Side-chain substitutions in a nanobody against a GntR family regulator

The target is a putative GntR family transcriptional regulator from the Rhizobium/Agrobacterium group.

Target sequence: MLDQSSPLSHLSLQPEGKNAFAFKRLKRALITCELAPADAVSEGEISERFGLGRAAVRNALARLEVEGFISPIPRNGWQVAPITGAAIGDILEARNLVQPQLATGVFTPEELANLRGVASQLDALIDRAETEAVLASRALDRSFLTLLAKPRGEIVVQWLNSALDHSARLLSYFEGSHPNYIPSSHTALVDLLENGDGAAAKGLLLDDLRRFREYIVDRMLRSKTFTSAFPQVAAATRMSEQPSINPSTASKILVGPSNSKKKGNEQ

Starting nanobody, numbered sequentially rather than by an antibody scheme: QLQLVESGGGLVQAGGSMRLSCAASGTISDYTFGWHRQAPGKQRELVAKISDDSPKYDDSVKGRFTISRDNTKNTVYLQMNSLKVEDTAVYYCAAIDTEGNRQIYWGQGTQVTVSS

Backbone model:
Amino acid sequence: MLDQSSPLSHLSLQPEGKNAFAFKRLKRALITCELAPADAVSEGEISERFGLGRAAVRNALARLEVEGFISPIPRNGWQVAPITGAAIGDILEARNLVQPQLATGVFTPEELANLRGVASQLDALIDRAETEAVLASRALDRSFLTLLAKPRGEIVVQWLNSALDHSARLLSYFEGSHPNYIPSSHTALVDLLENGDGAAAKGLLLDDLRRFREYIVDRMLRSKTFTSAFPQVAAATRMSEQPSINPSTASKILVGPSNSKKKGNEQ
Amino acid sequence: QLQLVESGGGLVQAGGSMRLSCAASGTISDYTFGWHRQAPGKQRELVAKISDDSPKYDDSVKGRFTISRDNTKNTVYLQMNSLKVEDTAVYYCAAIDTEGNRQIYWGQGTQVTVSS
């Protein structure tokens, strides 16, 4: 459509534009589980399936590896990060370390007004059960948390966004096509921040995380993948024969022990 | 390494009551506990769970079953009243860490048989 003499034609051909598009498209595919957890995929399969250039796919997958959504495997391919008990624990801990502390900052009147605006928009949706309303409420909740984080600086925003991206993937995984998790109202939180009561506001964010954690634990306890595993005692006798890529097999193997193991790579 | 041991299962007539116990090898305050059951040829299903003394129940057992915990004894209980033949299953205690890794710990199971 663009002719060769147009200034815009060279902008549409720039590698930065192709790479940004591929990254956004593949990240959405990972977060929505369109690319399923634990699957092995090749760059060629992704290129053909999504209609993306091979170089743009390679660039996007390298970036998505850094974000923890996919990892290379030795025989020319990629594995989509499995969703294991340990991975879930890592995500919940990251949110616990970052999110409640966002309330203890000092906020300008403009920042408080922006927070209240988003909180009001969220309140208009949280009583609605339609899929579109639930998803819109989650986007508003994310916008609220991002605004809450901005005074703490770009690194804190990046840490929050990483944890929220992985949290969104957990919701997609457990809910499929039926989203049920509805975010909390933030109006009381904004009231506390306007009154300078950061300690009480931190308490509300801790309550939000407890509610999210309890939702995820409930979904794990109801999930066939996580509940079809053998008893803990029996797992030791089968270690050498399990193929470990399948999500149902992974949940049997990778529901792991406490915090000291969280510094290892996800397996 | 939390270990769980269920007890209290057995044979009971329909309409009767039974209490299951799940003894844990360590402190239980940071865990969510669930009772699951698996009838022959059926999928394992969650029937009750308890987080921070807040119980929740599957609709099929609500009003008949009560889950409770005693942190001083490191034990979780399932009181089952008004038992029906369809409650016949192996009952498993499950625990999941709410503060650290999300490992699910399972007991060996205890058989509950409800006769007509």
């Amino acid at each position: 459509m663009l002719d060769q003499s147009s200034p815009l034609s060279h902008l549409s051909l720039q590698p930065e534009g192709k790479n940004a598009f591929a990254f956004k498209r593949l990240k959405r595919a990972l977060i929505t589980c369109e690319l399923a957890p634990a699957d092995a995929v090749s760059e060629g399969e992704i290129s053909e399936r999504f209609g993306l250039g091979r170089a743009a796919v390679r660039n996007a997958l390298a970036r998505l590896e850094v974000e923890g959504f996919i990892s290379p495997i030795p025989r020319n391919g990629w594995q989509v990060a499995p969703i294991t008990g340990a991975a879930i624990g890592d995500i919940l801990e990251a949110r616990n370390l970052v999110q409640p502390q966002l309330a203890t900052g000092v906020f300008t009147p403009e920042e408080l007004a922006n927070l209240r605006g988003v909180a009001s928009q969220l309140d208009a949706l949280i009583d609605r059960a339609e899929t579109e309303a639930v998803l819109a409420s989650r986007a508003l909740d994310r916008s609220f948390l991002t605004l809450l984080a901005k005074p703490r600086g770009e690194i804190v925003v990046q840490w929050l966004n990483s944890a929220l991206d992985h949290s969104a993937r957990l919701l997609s995984y457990f809910e499929g096509s039926h989203p049920n998790y509805i975010p909390s109202s933030h109006t009381a939180l904004v009231d506390l921040l306007e009154n300078g009561d950061g300690a009480a506001a931190k308490g509300l964010l801790l309550d939000d995380l407890r509610r999210f954690r309890e939702y995820i634990v409930d979904r794990m306890l109801r999930s066939k993948t996580f509940t079809s595993a053998f008893p803990q005692v029996a797992a030791a006798t089968r270690m050498s024969e399990q193929p470990s890529i399948n999500p149902s097999t992974a949940s049997k193997i990778l529901v792991g022990p406490s915090n000291s193991k969280k510094k290892g790579n996800e397996q | 390494q939390l270990q769980l041991v269920e007890s209290g299962g057995g044979l009971v007539q329909a309409g009767g009551s039974m209490r299951l116990s799940c003894a844990a090898s360590g402190t239980i305050s940071d865990y969510t506990f669930g009772w699951h059951r698996q009838a022959p040829g059926k999928q394992r299903e969650l029937v009750a769970k308890i987080s921070d003394d807040s119980p929740k129940y599957d609709d099929s057992v609500k009003g008949r079953f009560t889950i409770s915990r005693d942190n001083t004894k490191n034990t979780v209980y399932l009181q089952m009243n008004s038992l029906k033949v369809e409650d016949t299953a192996v009952y498993y205690c499950a625990a999941i860490d709410t503060e650290g890794n999300r490992q699910i710990y399972w007991g060996q199971g205890t058989q509950v048989t409800v006769s007509s």

All structures and binding changes described here are computational predictions, not laboratory measurements.

What does Q103Y, in the nanobody's CDR3, do to the starting design? It is expected to reduce affinity sharply. Gln103 has no consistent contact with the target, and the tyrosine variant cannot be placed reliably, so the contacts offer no explanation. The starting design remains the template, the best design so far on which each variant is built.

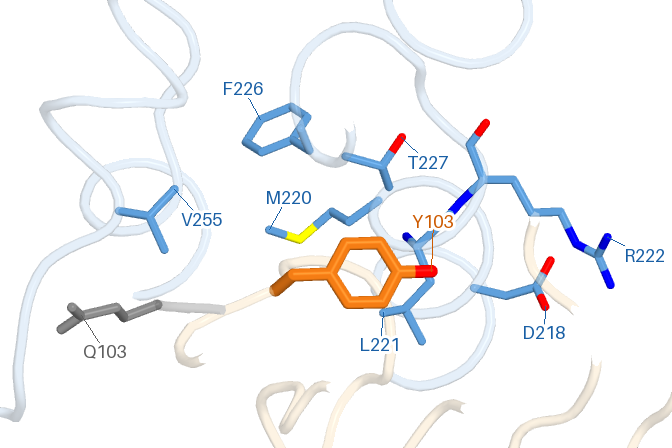
Q103Y overlaid on the earlier pose, with the old side chain gray, the new one orange and target residues, including Met220, Leu221 and Phe226, blue. Each close-up shows one of several predicted models, with close polar atoms joined by dashes; the text goes by what most predictions agree on, which may be fewer bonds.

How does tryptophan fare at the same position? Q103W is also expected to reduce affinity greatly, and again no dependable binding geometry emerges. Bulky aromatic rings here may disturb the shape of CDR3. Gln103 stays.

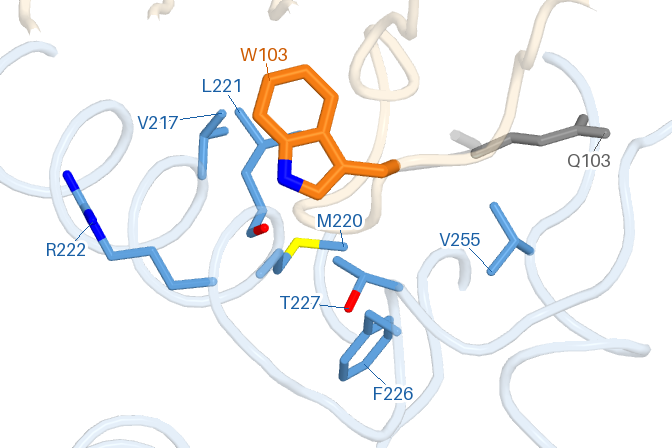
Q103W overlaid on the earlier pose, near target Met220, Leu221 and Phe226.

What happens when N101G removes a side chain from CDR3? This substitution is expected to enhance affinity greatly, and the variant becomes the template. Asn101 only grazes target Gly85, while Gly101 lightly brushes Gly85, Ile88 and Met220. As the nanobody shifts, its Arg102 leaves target Gly85 and Ile88 to lie against Ala86 and Asp90, hydrogen bonding to the Ala86 backbone. Its Lys49 loses contact with target Leu221. Glycine's flexibility may help this version of the loop settle.

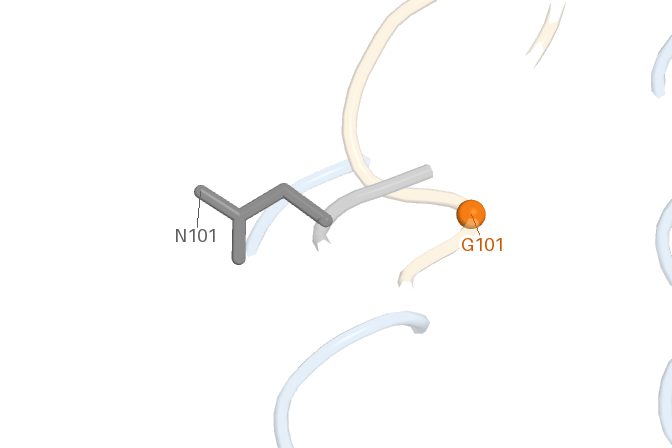
N101G in the new pose, with no target residue close enough to be drawn.

What about T98D and I104L together in CDR3? The pair is expected to reduce affinity severely and is not kept. In the template, the Thr98 backbone hydrogen bonds to target Arg213, and Ile104 rests against the target's hydrophobic Met220, Leu221 and Phe226. The variant has no reliable placement, and either the added charge or the altered branching could be responsible.

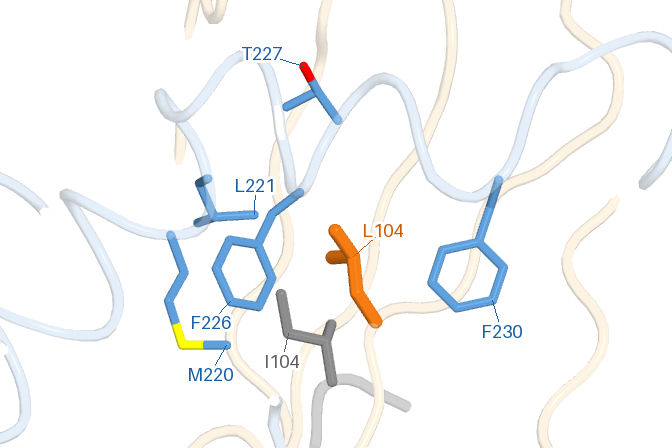
I104L beside target Met220, Leu221, Phe226, Thr227 and Phe230.

What comes of exchanging a CDR3 charge for an aromatic ring with R102F? The exchange is expected to enhance affinity, and it joins the template. Arg102 gives up its salt bridge to target Asp90 and its hydrogen bond to Ala86. In a shifted pose, Phe102 touches two helical stretches of the target: Gly85, Ile88, Gly89 and Leu92 on one, and Arg213, Val217 and Met220 on the other. This largely nonpolar surface probably suits a ring better than a charged group. The nanobody also gains a backbone hydrogen bond from Gly101 to target Ala86, and its Lys49 returns to target Leu221.

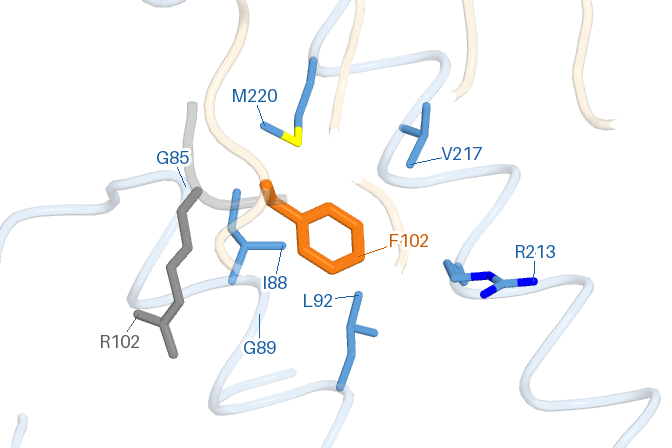
R102F among target Gly85, Ile88, Gly89, Leu92, Arg213, Val217 and Met220.

How do S54G in CDR2 and T98I in CDR3 behave as a pair? Together they are expected to enhance affinity, and both are carried forward. Position 54 has no steady contact before or after. Thr98 only skims target Arg213 and Val217, whereas Ile98 packs against Arg213, whose long side chain has a nonpolar stem. The pose adjusts, and CDR2 gains a hydrogen bond from Ser51 to target Glu214 and a salt bridge from Asp52 to target Arg213. Better packing, a more flexible CDR2 or both could account for the gain.

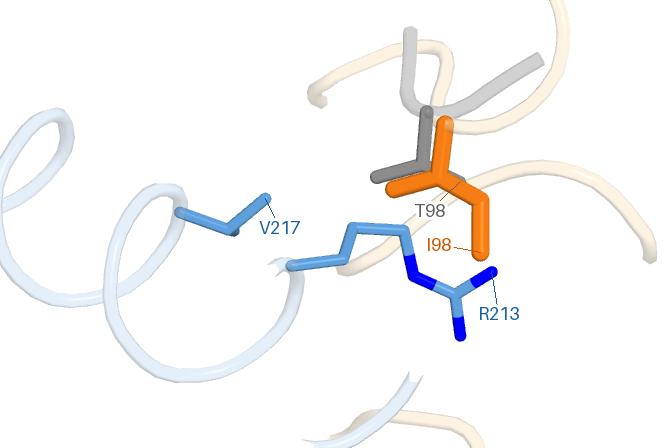
T98I next to target Arg213 and Val217.

What is the effect of D53W in CDR2? It is expected to leave affinity about the same, so Asp53 stays. The aspartate forms a salt bridge with target Arg210 but also lies against the like-charged Glu214. Trp53 instead rests on target Arg210 and Arg211. Losing an attraction and a repulsion together may roughly balance out.

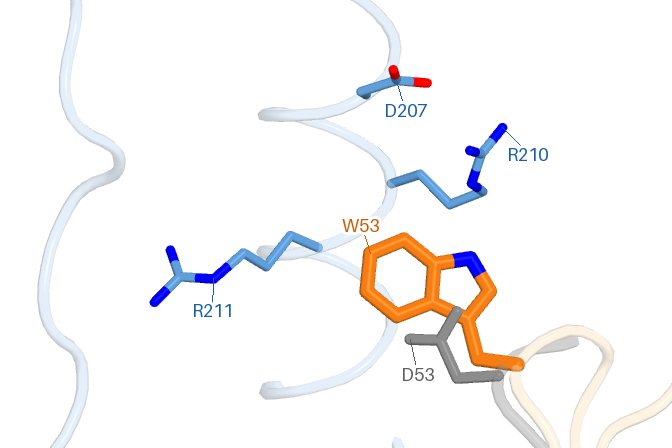
D53W with target Asp207, Arg210 and Arg211.

What if G101N puts the original asparagine back? Predicted affinity hardly moves, and the template keeps glycine. Asn101 preserves the backbone hydrogen bond to target Ala86 and adds packing there, while framework Arg44 loses contact with target Phe230. Glycine's earlier advantage thus seems to depend on context, perhaps mattering most while the nanobody has arginine at 102.

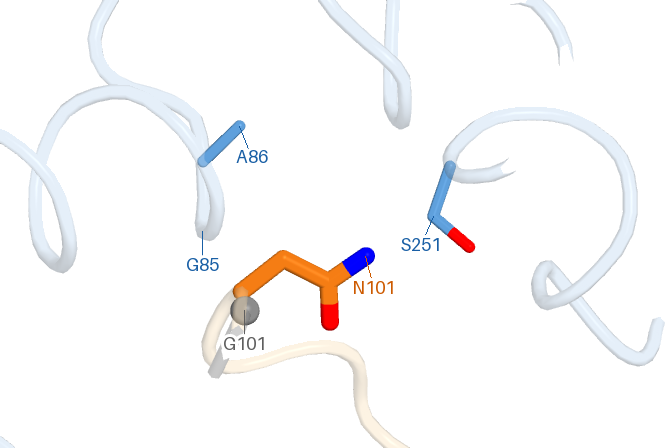
G101N near target Gly85 and Ala86.

How does CDR2 respond to S51R? This variant is expected to reduce affinity substantially and is set aside. Ser51 hydrogen bonds to target Glu214, but Arg51 makes only glancing contact with it despite the opposite charge. The nanobody moves, its Asp53 loses the salt bridge to target Arg210, and its Arg44 and Trp106 both come away from target Phe230. Arginine is probably too long for the space that serine fits.

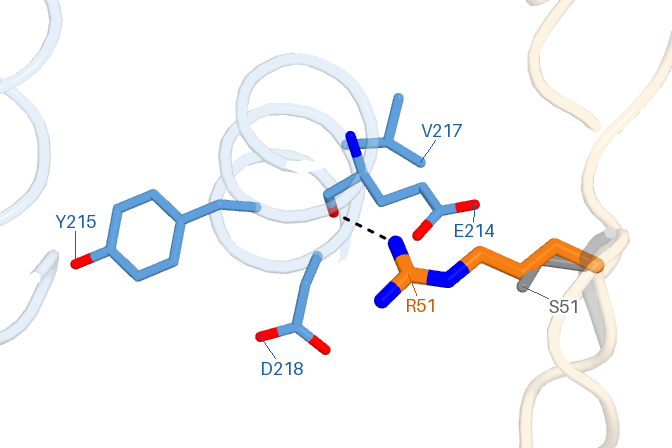
S51R beside target Glu214, Tyr215, Val217 and Asp218.

Does D53Y in CDR2 make a difference? Affinity is expected to stay much the same, and the template stands. Tyr53 trades the aspartate's salt bridge for packing on target Arg210 and a hydrogen bond to the Arg211 backbone, while still touching Glu214. Elsewhere, nanobody Lys49 gains a salt bridge to target Glu214, and framework Gln43 loses its hydrogen bond to target Lys224. These exchanges appear to cancel.

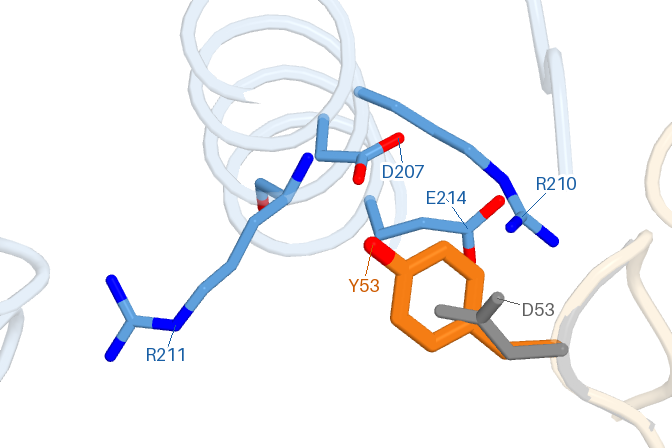
D53Y with target Asp207, Arg210, Arg211 and Glu214.

What does Y105I do at the end of CDR3? No appreciable change in affinity is expected. Neither tyrosine nor isoleucine makes a lasting contact with the target, which fits that result. Tyr105 is retained.

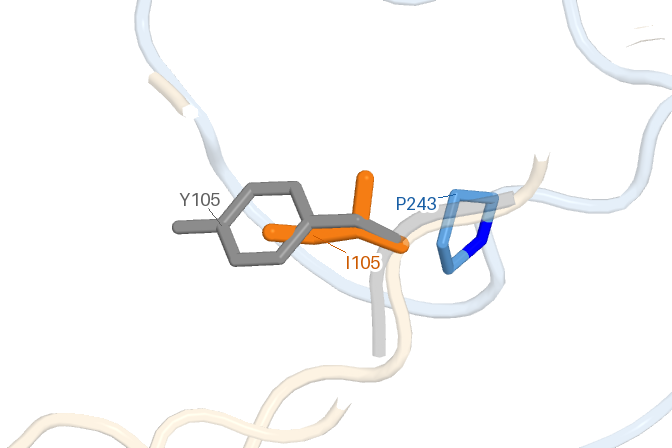
Y105I with target Pro243.

And G101V, which puts a branched side chain into CDR3? Predicted affinity stays level, and valine is not adopted. Like asparagine, it keeps glycine's backbone hydrogen bond to target Ala86 and packs on that residue, while nanobody Arg44 parts from target Phe230. In this template, the backbone at 101 seems to matter more than the side chain.

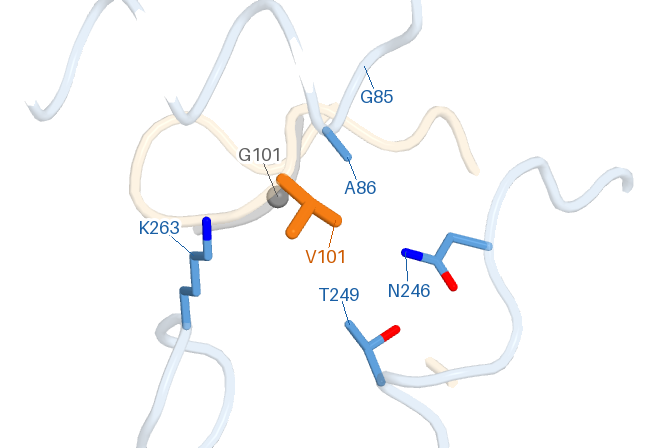
G101V near target Gly85 and Ala86.

What follows from G100T, one residue earlier? The substitution is expected to be about neutral for affinity, so Gly100 remains. Glycine has only a faint contact with target Gly89 and threonine has no consistent partner, suggesting there is little to lose here.

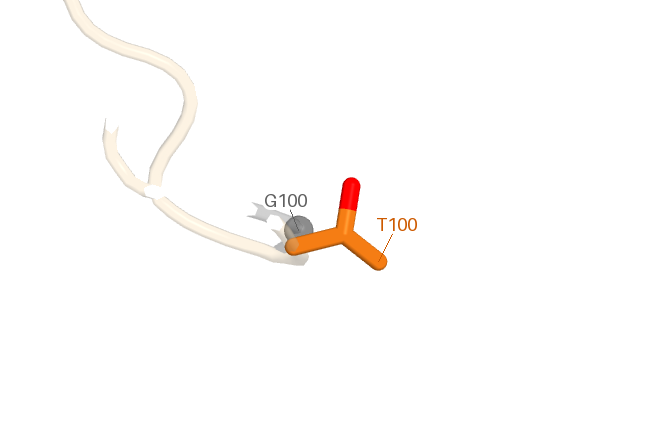
G100T, with no target residue near enough to show.

How does T32V in CDR1 compare with the template? The two are expected to have similar affinity, and Thr32 stays. Valine replaces threonine's hydroxyl with a methyl group and sits against target Val217 as threonine does, so the hydroxyl seems dispensable. The salt bridge from nanobody Asp52 to target Arg213 disappears without evident cost.

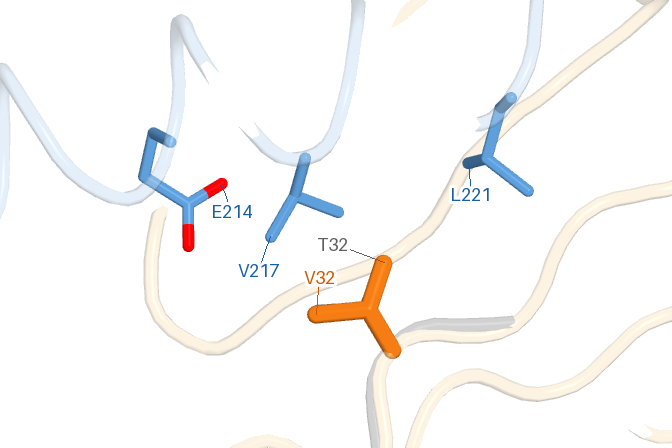
T32V beside target Glu214, Val217 and Leu221.

What happens when E99D shortens an acidic side chain in CDR3? Expected affinity is essentially unchanged, as is the template. Glu99 only just reaches target Arg213, and Asp99 holds no steady contact. Nanobody Asp53 also loses its salt bridge to target Arg210, another hint that this pairing is not essential.

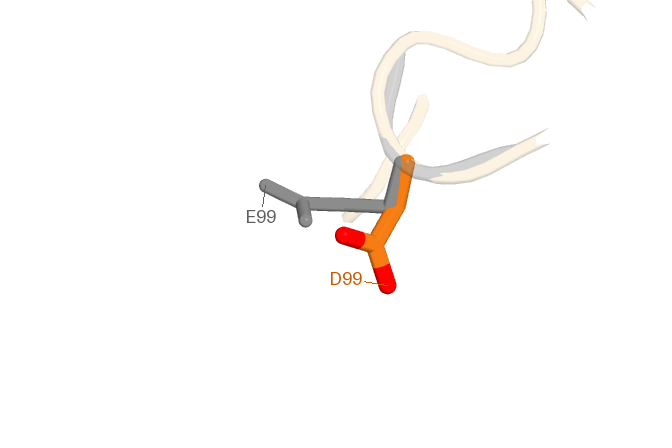
E99D, with no target residue within drawing range.

What about combining D53T in CDR2 with G101R in CDR3? The combination is expected to leave affinity roughly where it is, and neither substitution is kept. Thr53 touches target Arg210 and Glu214 without the aspartate's salt bridge. Arg101 retains the backbone hydrogen bond to target Ala86 and adds packing there, while framework Leu46 loses contact with target Leu221. Both substituted positions again look tolerant, though opposing effects cannot be excluded.

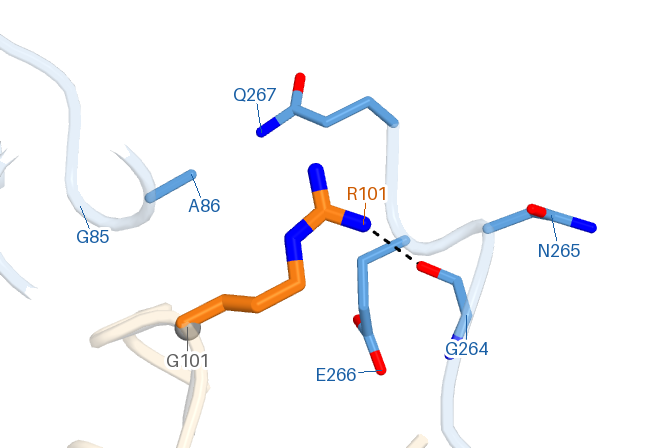
G101R with nearby target residues, including Gly85 and Ala86.

How do two larger side chains, T32I in CDR1 and I104F in CDR3, fare together? They are expected to reduce affinity and are not carried forward. Ile32 contacts target Val217 just as Thr32 does. Ile104 rests on target Phe226 in this template, and Phe104 reaches Met220 and Leu221 as well. The contacts alone do not explain the loss. Extra bulk may push the nanobody into a less favorable pose, but neither substitution can be singled out.

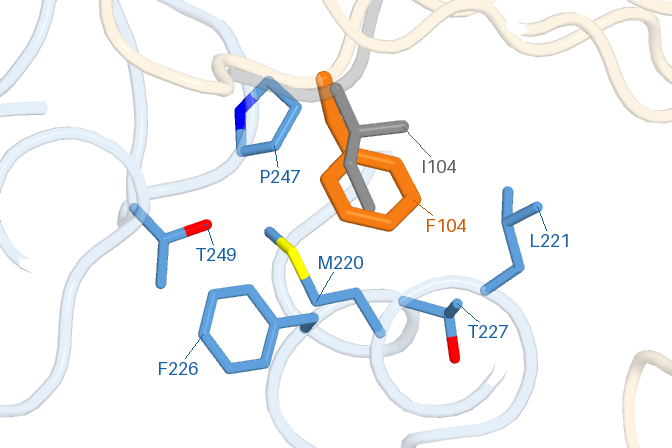
I104F near target Met220, Leu221, Phe226 and Thr227.

The best design overall carries S54G, T98I, N101G and R102F, which together are expected to enhance affinity greatly over the start. Its interface is predicted with confidence.

Final sequence: QLQLVESGGGLVQAGGSMRLSCAASGTISDYTFGWHRQAPGKQRELVAKISDDGPKYDDSVKGRFTISRDNTKNTVYLQMNSLKVEDTAVYYCAAIDIEGGFQIYWGQGTQVTVSS

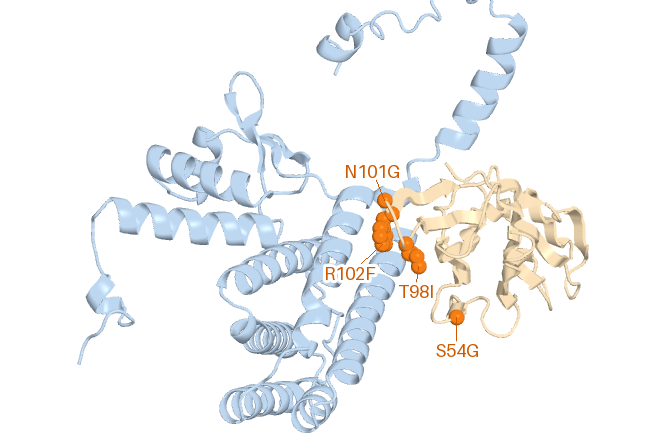
The final complex, with the target pale blue, the nanobody pale orange and the side chains that differ from the start as orange spheres.

Against this target, the predictions favor a hydrophobic CDR3 anchor. Phe102 bridges the target helices bearing Ile88 and Val217, supported by Ile96 on target Met220 and Leu221, Ile98 on Arg213 and Ile104 on Phe226. Position 101 supplies a backbone hydrogen bond and, in the final setting, accepts varied side chains. In CDR1, a compact threonine or valine at 32 suits target Val217.

Along the target's charged helix, the predictions favor a small hydrogen bonding residue at nanobody position 51, facing Glu214, while position 53 is permissive. The modelled interface also includes nanobody residues that no variant tests: Lys49 pairs with target Asp218, His36 and Leu46 meet Leu221, Gln43 bonds to Lys224, and Arg44, Tyr92 and Trp106 gather around Phe230.

The predictions disfavor large aromatics at nanobody position 103, arginine at 51, and the pairs T98D with I104L and T32I with I104F. Overall, they favor side chains that fit the available space over those that merely add bulk or an opposite charge.